# Mutations in a minibinder against a DUF4911 domain-containing protein

The target was a DUF4911 domain-containing protein from Thermodesulfobacteriota.

Target sequence: MNSCSESLVLTVTPEKIGLFRFILESYDNLAILTTLDRHQGVVMLRYPAGNQAEIEELLTALPLQLGQAHPNFEVEKTVN

Starting binder: SREEAVRFLRRTLFLLRAARGSGDAAEVRRVVSQALRYIFENMPSEEVSAEDLLDVIASMPPEVKAALDRLAAELQ

Nothing was measured in the laboratory, and every structure and effect described here was computed.

## Helix 1 against target F22 and Y27

The binder mutation R2→I left computed binding essentially unchanged, and the starting design remained the parent. Both side chains lay against target F22, suggesting that the nonpolar part of arginine served that ring about as well as isoleucine.

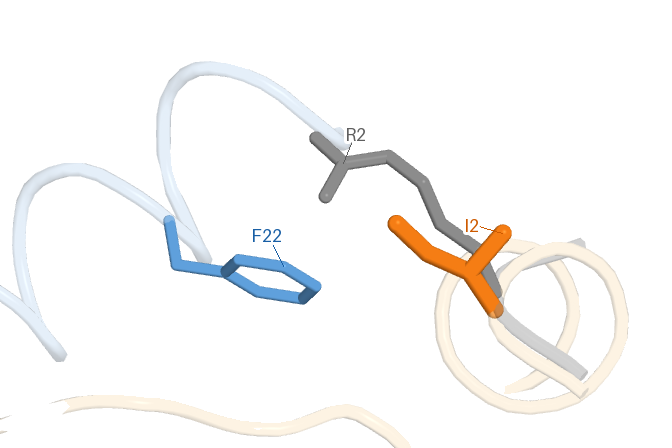
R2→I beside target F22, with the old side chain in gray, the new one in orange and target residues in blue. Here and below, any dashes link polar atoms that lie close in one sampled model; the text follows the consensus of the predictions, so the two can differ.

With L9→F and L13→R together, computed binding went up, and this mutant became the parent. F9 kept the leucine's contacts with target F22 and I23, though not S26. Where L13 had only rested against target Y27, R13 also hydrogen-bonded to Y27 and the D28 backbone and formed a salt bridge with E54. Nearby, binder A5 and V6 reached target F22, and binder R2 paired with target E25. Arginine's long stem and charged tip seemed suited to this partly aromatic, partly acidic site, but either mutation could have contributed.

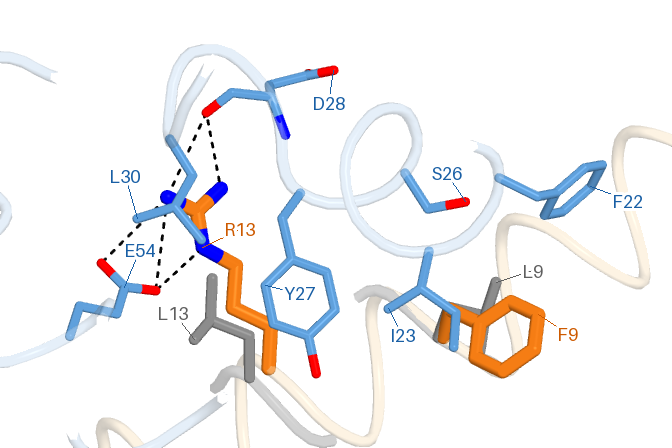
L9→F and L13→R with target F22, I23, S26, Y27, D28 and E54.

T12→A scored below the parent. The threonine had hydrogen-bonded to target Y27, whereas alanine, with no hydroxyl, hardly reached it. Losing that bond was the likely cost.

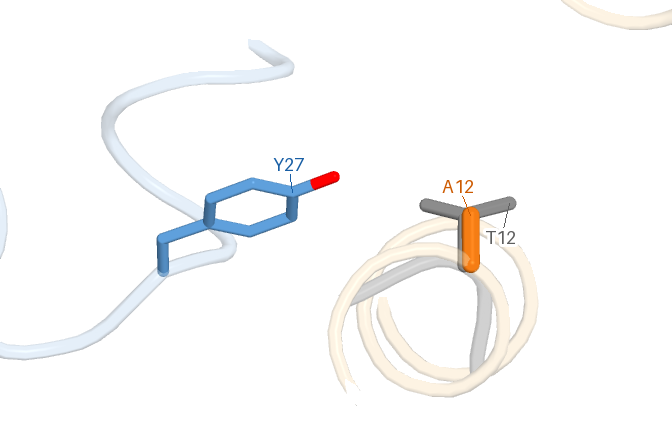
T12→A next to target Y27.

## Helix 2 and the following loop

Combining S33→G with R37→F made no appreciable difference to computed binding, and neither was kept. Glycine gave up the serine's hydrogen bond to the backbone of target A61, and position 37 traded contact with target P63 for Q65. Binder R29 also settled against target A61. Either this edge was tolerant or the gains offset the losses.

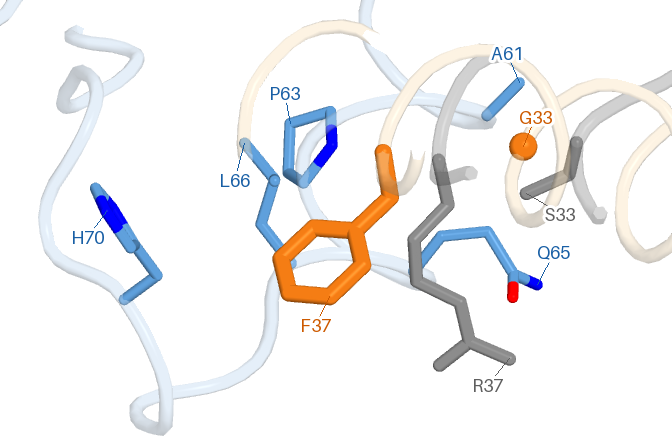
S33→G and R37→F near target A61, P63 and Q65.

The mutant carrying I39→L and E46→Y scored level with the parent, which was retained. In helix 2, L39 only grazed target L19, which isoleucine had packed against. In the loop, Y46 stayed against target E15 and added a hydrogen bond between the two backbones. Removing an acid from beside E15 might have been expected to help, but the pair brought no net gain.

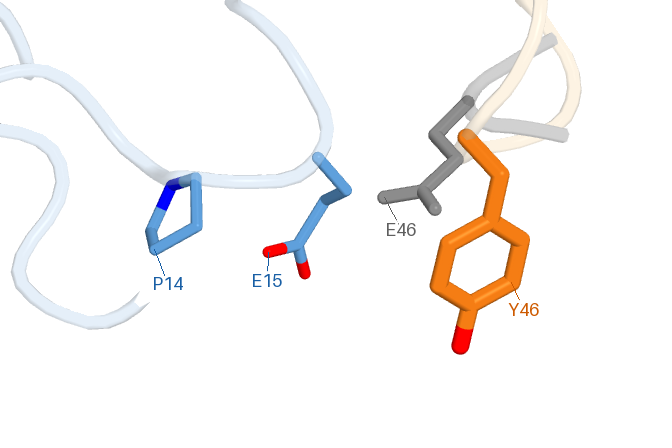
E46→Y with target P14 and E15.

## Helix 1 and outlying contacts

Computed binding went down with T12→K. Like alanine, lysine lost the hydrogen bond to target Y27 and made little contact with it. Since a shorter and a longer residue both did worse, the placement of threonine's hydroxyl probably mattered more than size.

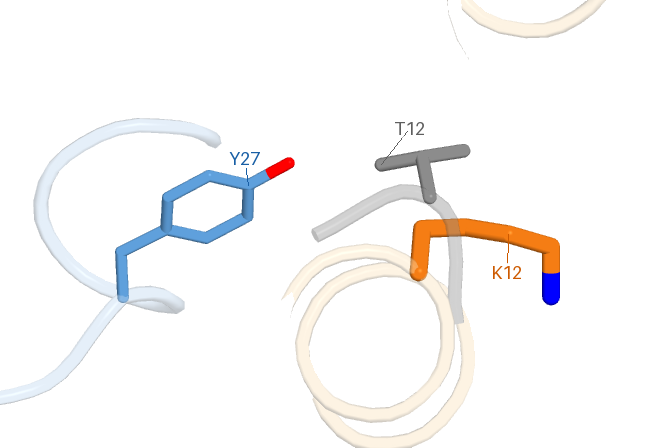
T12→K beside target Y27.

A5→L with R37→L also scored below the parent. L37 still met target P63, but L5 lost the alanine's contact with target F22, as did binder R2 and V6, and R2 lost its salt bridge to target E25. A larger residue at position 5 may have displaced the start of helix 1, although it was not tested alone.

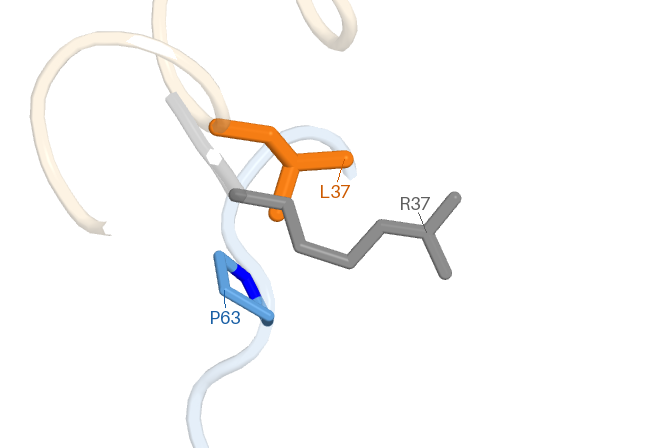
R37→L against target P63.

On its own, R13→M brought computed binding down. Methionine lay against target Y27, E54 and L58, but the arginine's hydrogen bonds and its salt bridge to E54 were gone. This implied that the site rewarded a polar, positively charged tip more than additional nonpolar contact.

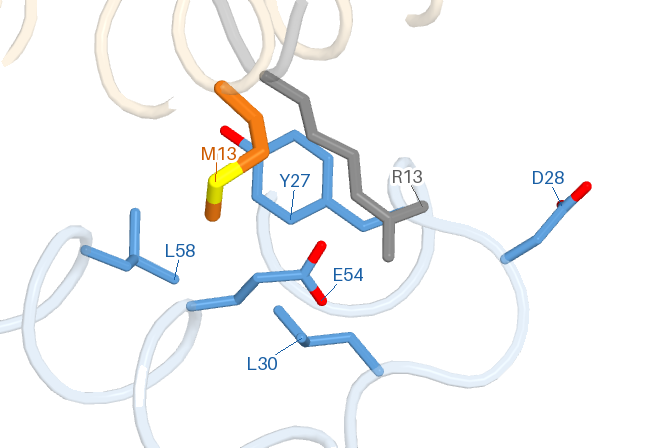
R13→M among target Y27, D28, L30, E54 and L58.

The pair F9→H and E46→R scored far below the parent. H9 contacted target I23, S26 and Y27 but left F22, and binder R2, A5 and V6 also came away from that ring. R46 lost the glutamate's contact with target E15, despite now carrying the opposite charge to it. Polar histidine plausibly suited the hydrophobic patch poorly, though the two effects could not be separated.

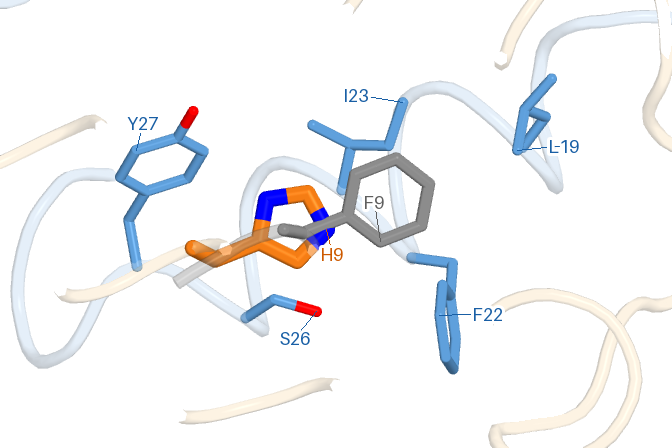
F9→H with target L19, F22, I23, S26 and Y27.

Computed binding went down sharply with R2→P and R37→P. The parent's R2 had engaged target F22 and E25, and its R37 had touched target P63, but the mutant could not be placed reliably on the target. Proline lacks a backbone NH and may have distorted the helices, particularly at position 37 within helix 2.

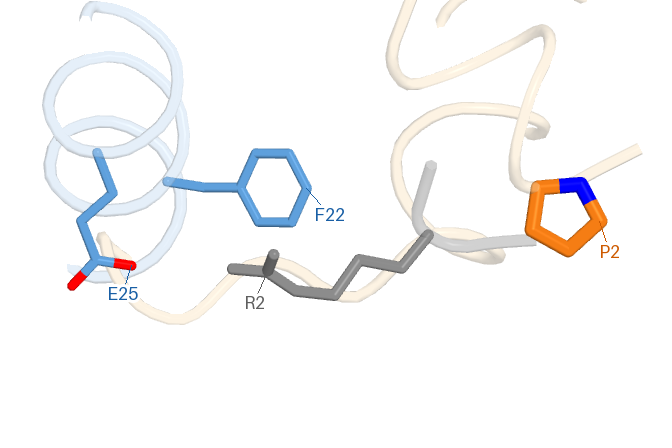
R2→P near target F22 and E25, with the mutant overlaid on the parent's pose.

## The end of helix 2 against target L19 and L62

Together, F40→W and S45→G scored above the parent and were carried forward. F40 had sat among target K16, L19, F20, I23, L62 and P63, with a backbone hydrogen bond to K16. W40 kept all of this except I23 and also reached V12 and L64. Binder M43 gained a backbone hydrogen bond to target K16 and contact with L19. In the loop, S45 had made no stable contact and G45 only brushed target E15. The larger ring probably filled the hydrophobic pocket better, although glycine may have helped the loop adjust.

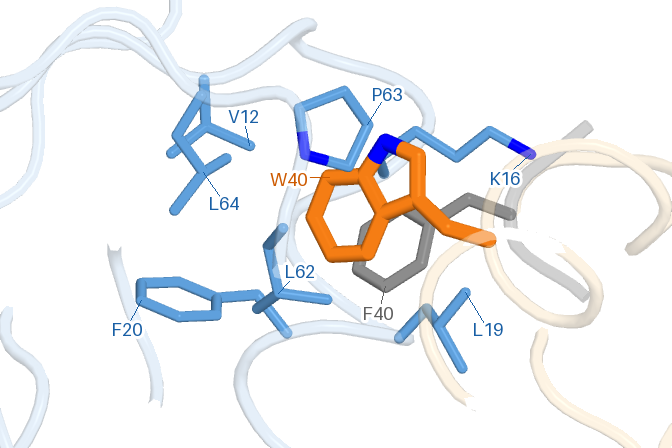
F40→W among target V12, K16, L19, F20, L62, P63 and L64.

When A5→V was combined with the reversion W40→F, computed binding went down. V5 still touched target F22. F40 regained target I23 and touched L64 but lost V12 and F20. Because G45 was still present, the result was consistent with a benefit from tryptophan, though valine may have had a cost of its own.

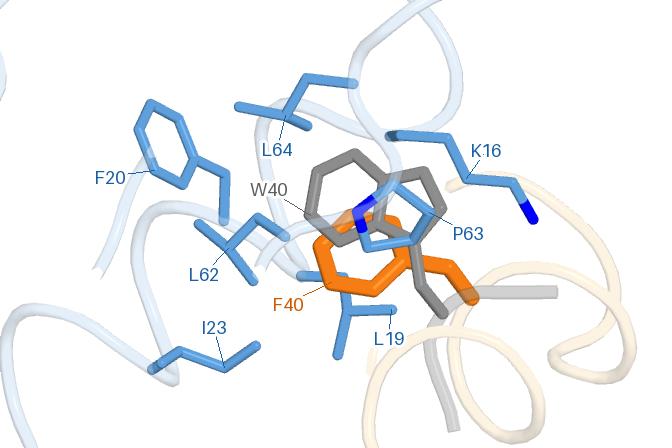
W40→F with target K16, L19, F20, I23, L62, P63 and L64.

## The central face of helix 1 and its neighbors

The single mutation L16→F sent computed binding up, giving a new parent. Leucine had only skimmed target Y27 and E57, whereas phenylalanine packed against E57. Meanwhile, binder R17 lost packing against target E54 but kept a salt bridge to it. The broader ring may have covered the nonpolar stem of E57 better, but the contacts offered only a partial explanation.

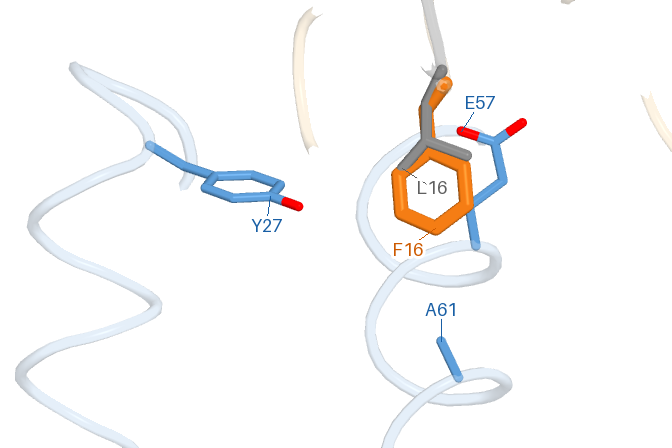
L16→F near target Y27, E57 and A61.

F9→L with I39→V scored below this parent. Position 9 still contacted target F22, I23 and S26, and position 39 still met target L19, so the contacts did not account for the drop. Both replacements were smaller and may have packed less closely.

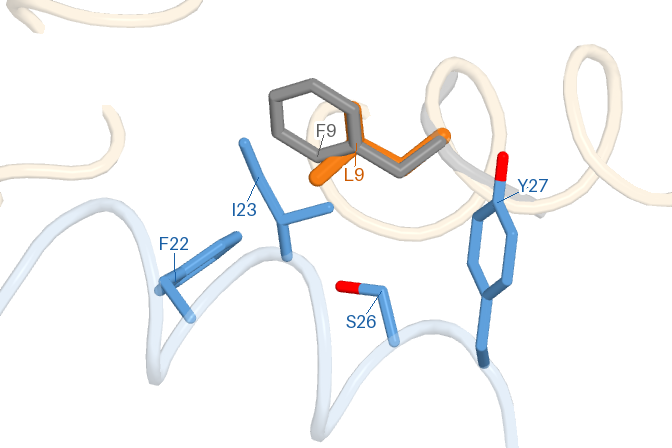
F9→L against target F22, I23, S26 and Y27.

Computed binding went down steeply for F9→M with L53→E. M9 kept the phenylalanine's target partners, and E53 in helix 3 remained against target F22. However, binder A5, V6 and E46 lost contact with target F22, S26 and E15, respectively. Placing a carboxylate against an aromatic ring in a nonpolar patch was a likely penalty, possibly compounded by losing the ring at position 9.

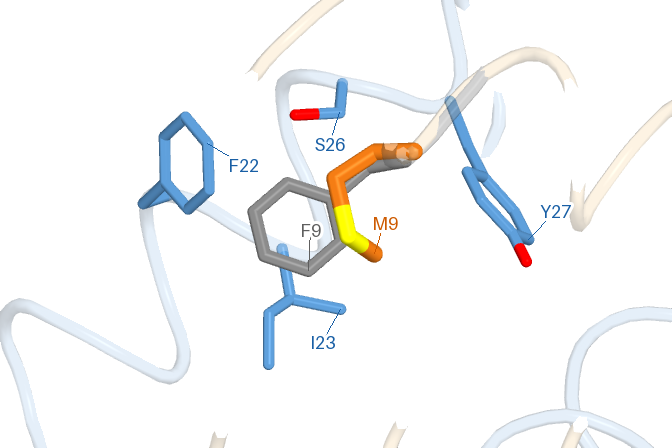
F9→M with target F22, I23, S26 and Y27.

The V6→H and R13→I mutant scored well below the parent, a large drop. H6 kept the valine's contacts with target F22 and S26, added E25 and hydrogen-bonded to S26. I13 touched target Y27 and E54 but, like methionine earlier, lacked the arginine's polar bonds. In helix 2, binder S33 lost its hydrogen bond to target A61 and binder L36 left target L62. Losing R13 probably contributed, though H6 may also have shifted the fit.

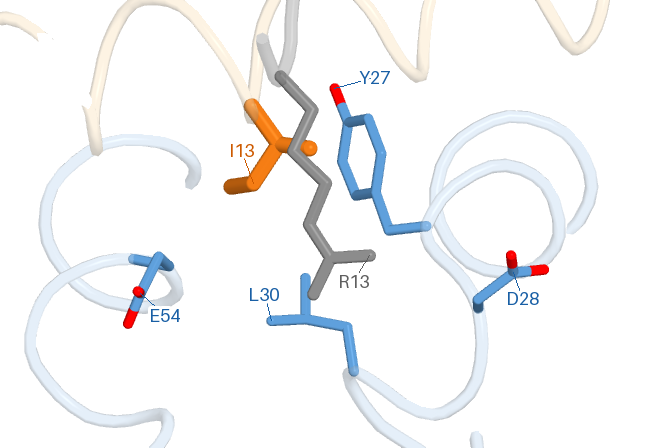
R13→I beside target Y27, D28, L30 and E54.

With F9→W and S33→N, computed binding went down by a wide margin. W9 contacted target F22, I23 and S26, as F9 had, while N33 stayed against target A61 without the serine's hydrogen bond. That bond had been lost without net harm in the mutant containing S33→G, so crowding by one or both larger side chains seemed the likelier cause.

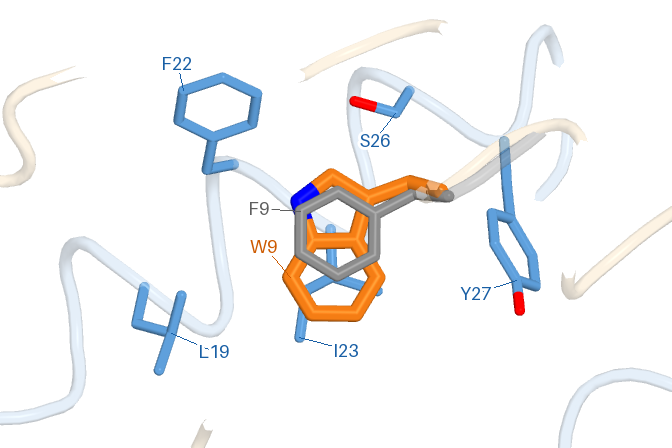
F9→W among target L19, F22, I23, S26 and Y27.

R17→Y paired with W40→V scored below the parent. Y17 lost the arginine's salt bridge to target E54 and found no stable partner. V40 kept the backbone hydrogen bond to target K16 and contacts with K16, L19 and P63, but no longer reached V12, F20 or L62. Both the lost charge pair and the underfilled pocket could have contributed.

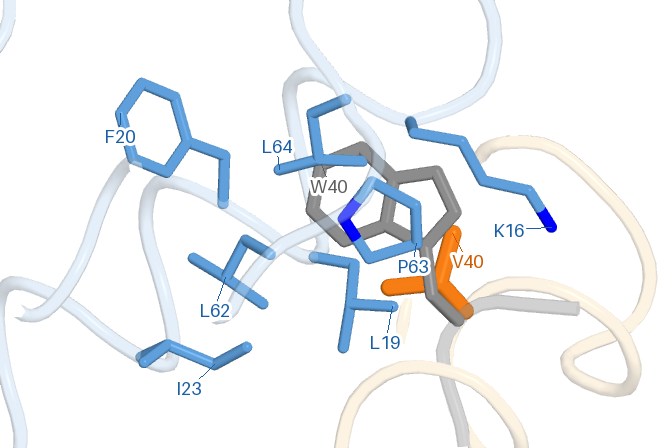
R17→Y's companion mutation, W40→V, with target K16, L19, F20, I23, L62, P63 and L64.

## The resulting interface

The best design was the parent established by L16→F, which also carried L9→F, L13→R, F40→W and S45→G. Its computed binding was far above that of the starting design, and its interface was predicted with confidence.

Final binder: SREEAVRFFRRTRFLFRAARGSGDAAEVRRVVSQALRYIWENMPGEEVSAEDLLDVIASMPPEVKAALDRLAAELQ

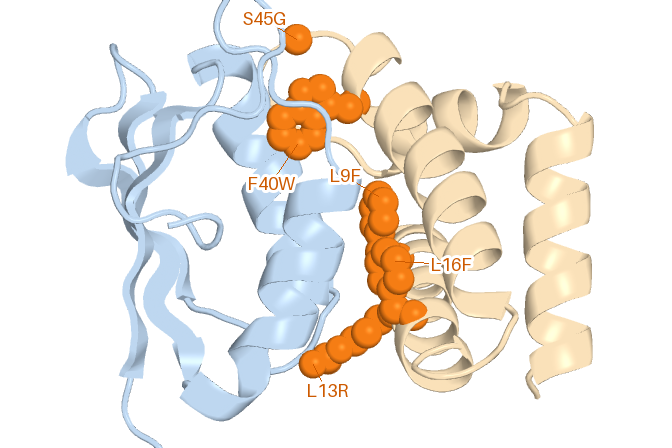
The final complex, with the target in pale blue, the binder in pale orange and side chains that differ from the start as orange spheres.

The predictions favored hydrophobic side chains over the target's nonpolar patches: phenylalanine at binder position 9 against target F22 and I23, and tryptophan at position 40 in the pocket around target L19, F20 and L62. Binder A5, V6, V48 and L53 completed the nonpolar cover of F22. These preferences rested on double mutants. Single mutants gave firmer support to T12, hydrogen-bonded to target Y27, to R13, linking target Y27, D28 and E54, and to F16 against target E57. Binder R10, R17 and R20 supplied further positive charges for target D28, E54 and E57.

Binder positions 2, 33, 37, 39 and 46 tolerated some substitutions. The predictions argued against losing the polar groups at positions 12 and 13. Less conclusively, they also disfavored replacing F9, shrinking W40, enlarging A5, putting an acid against target F22 and introducing proline into the helices.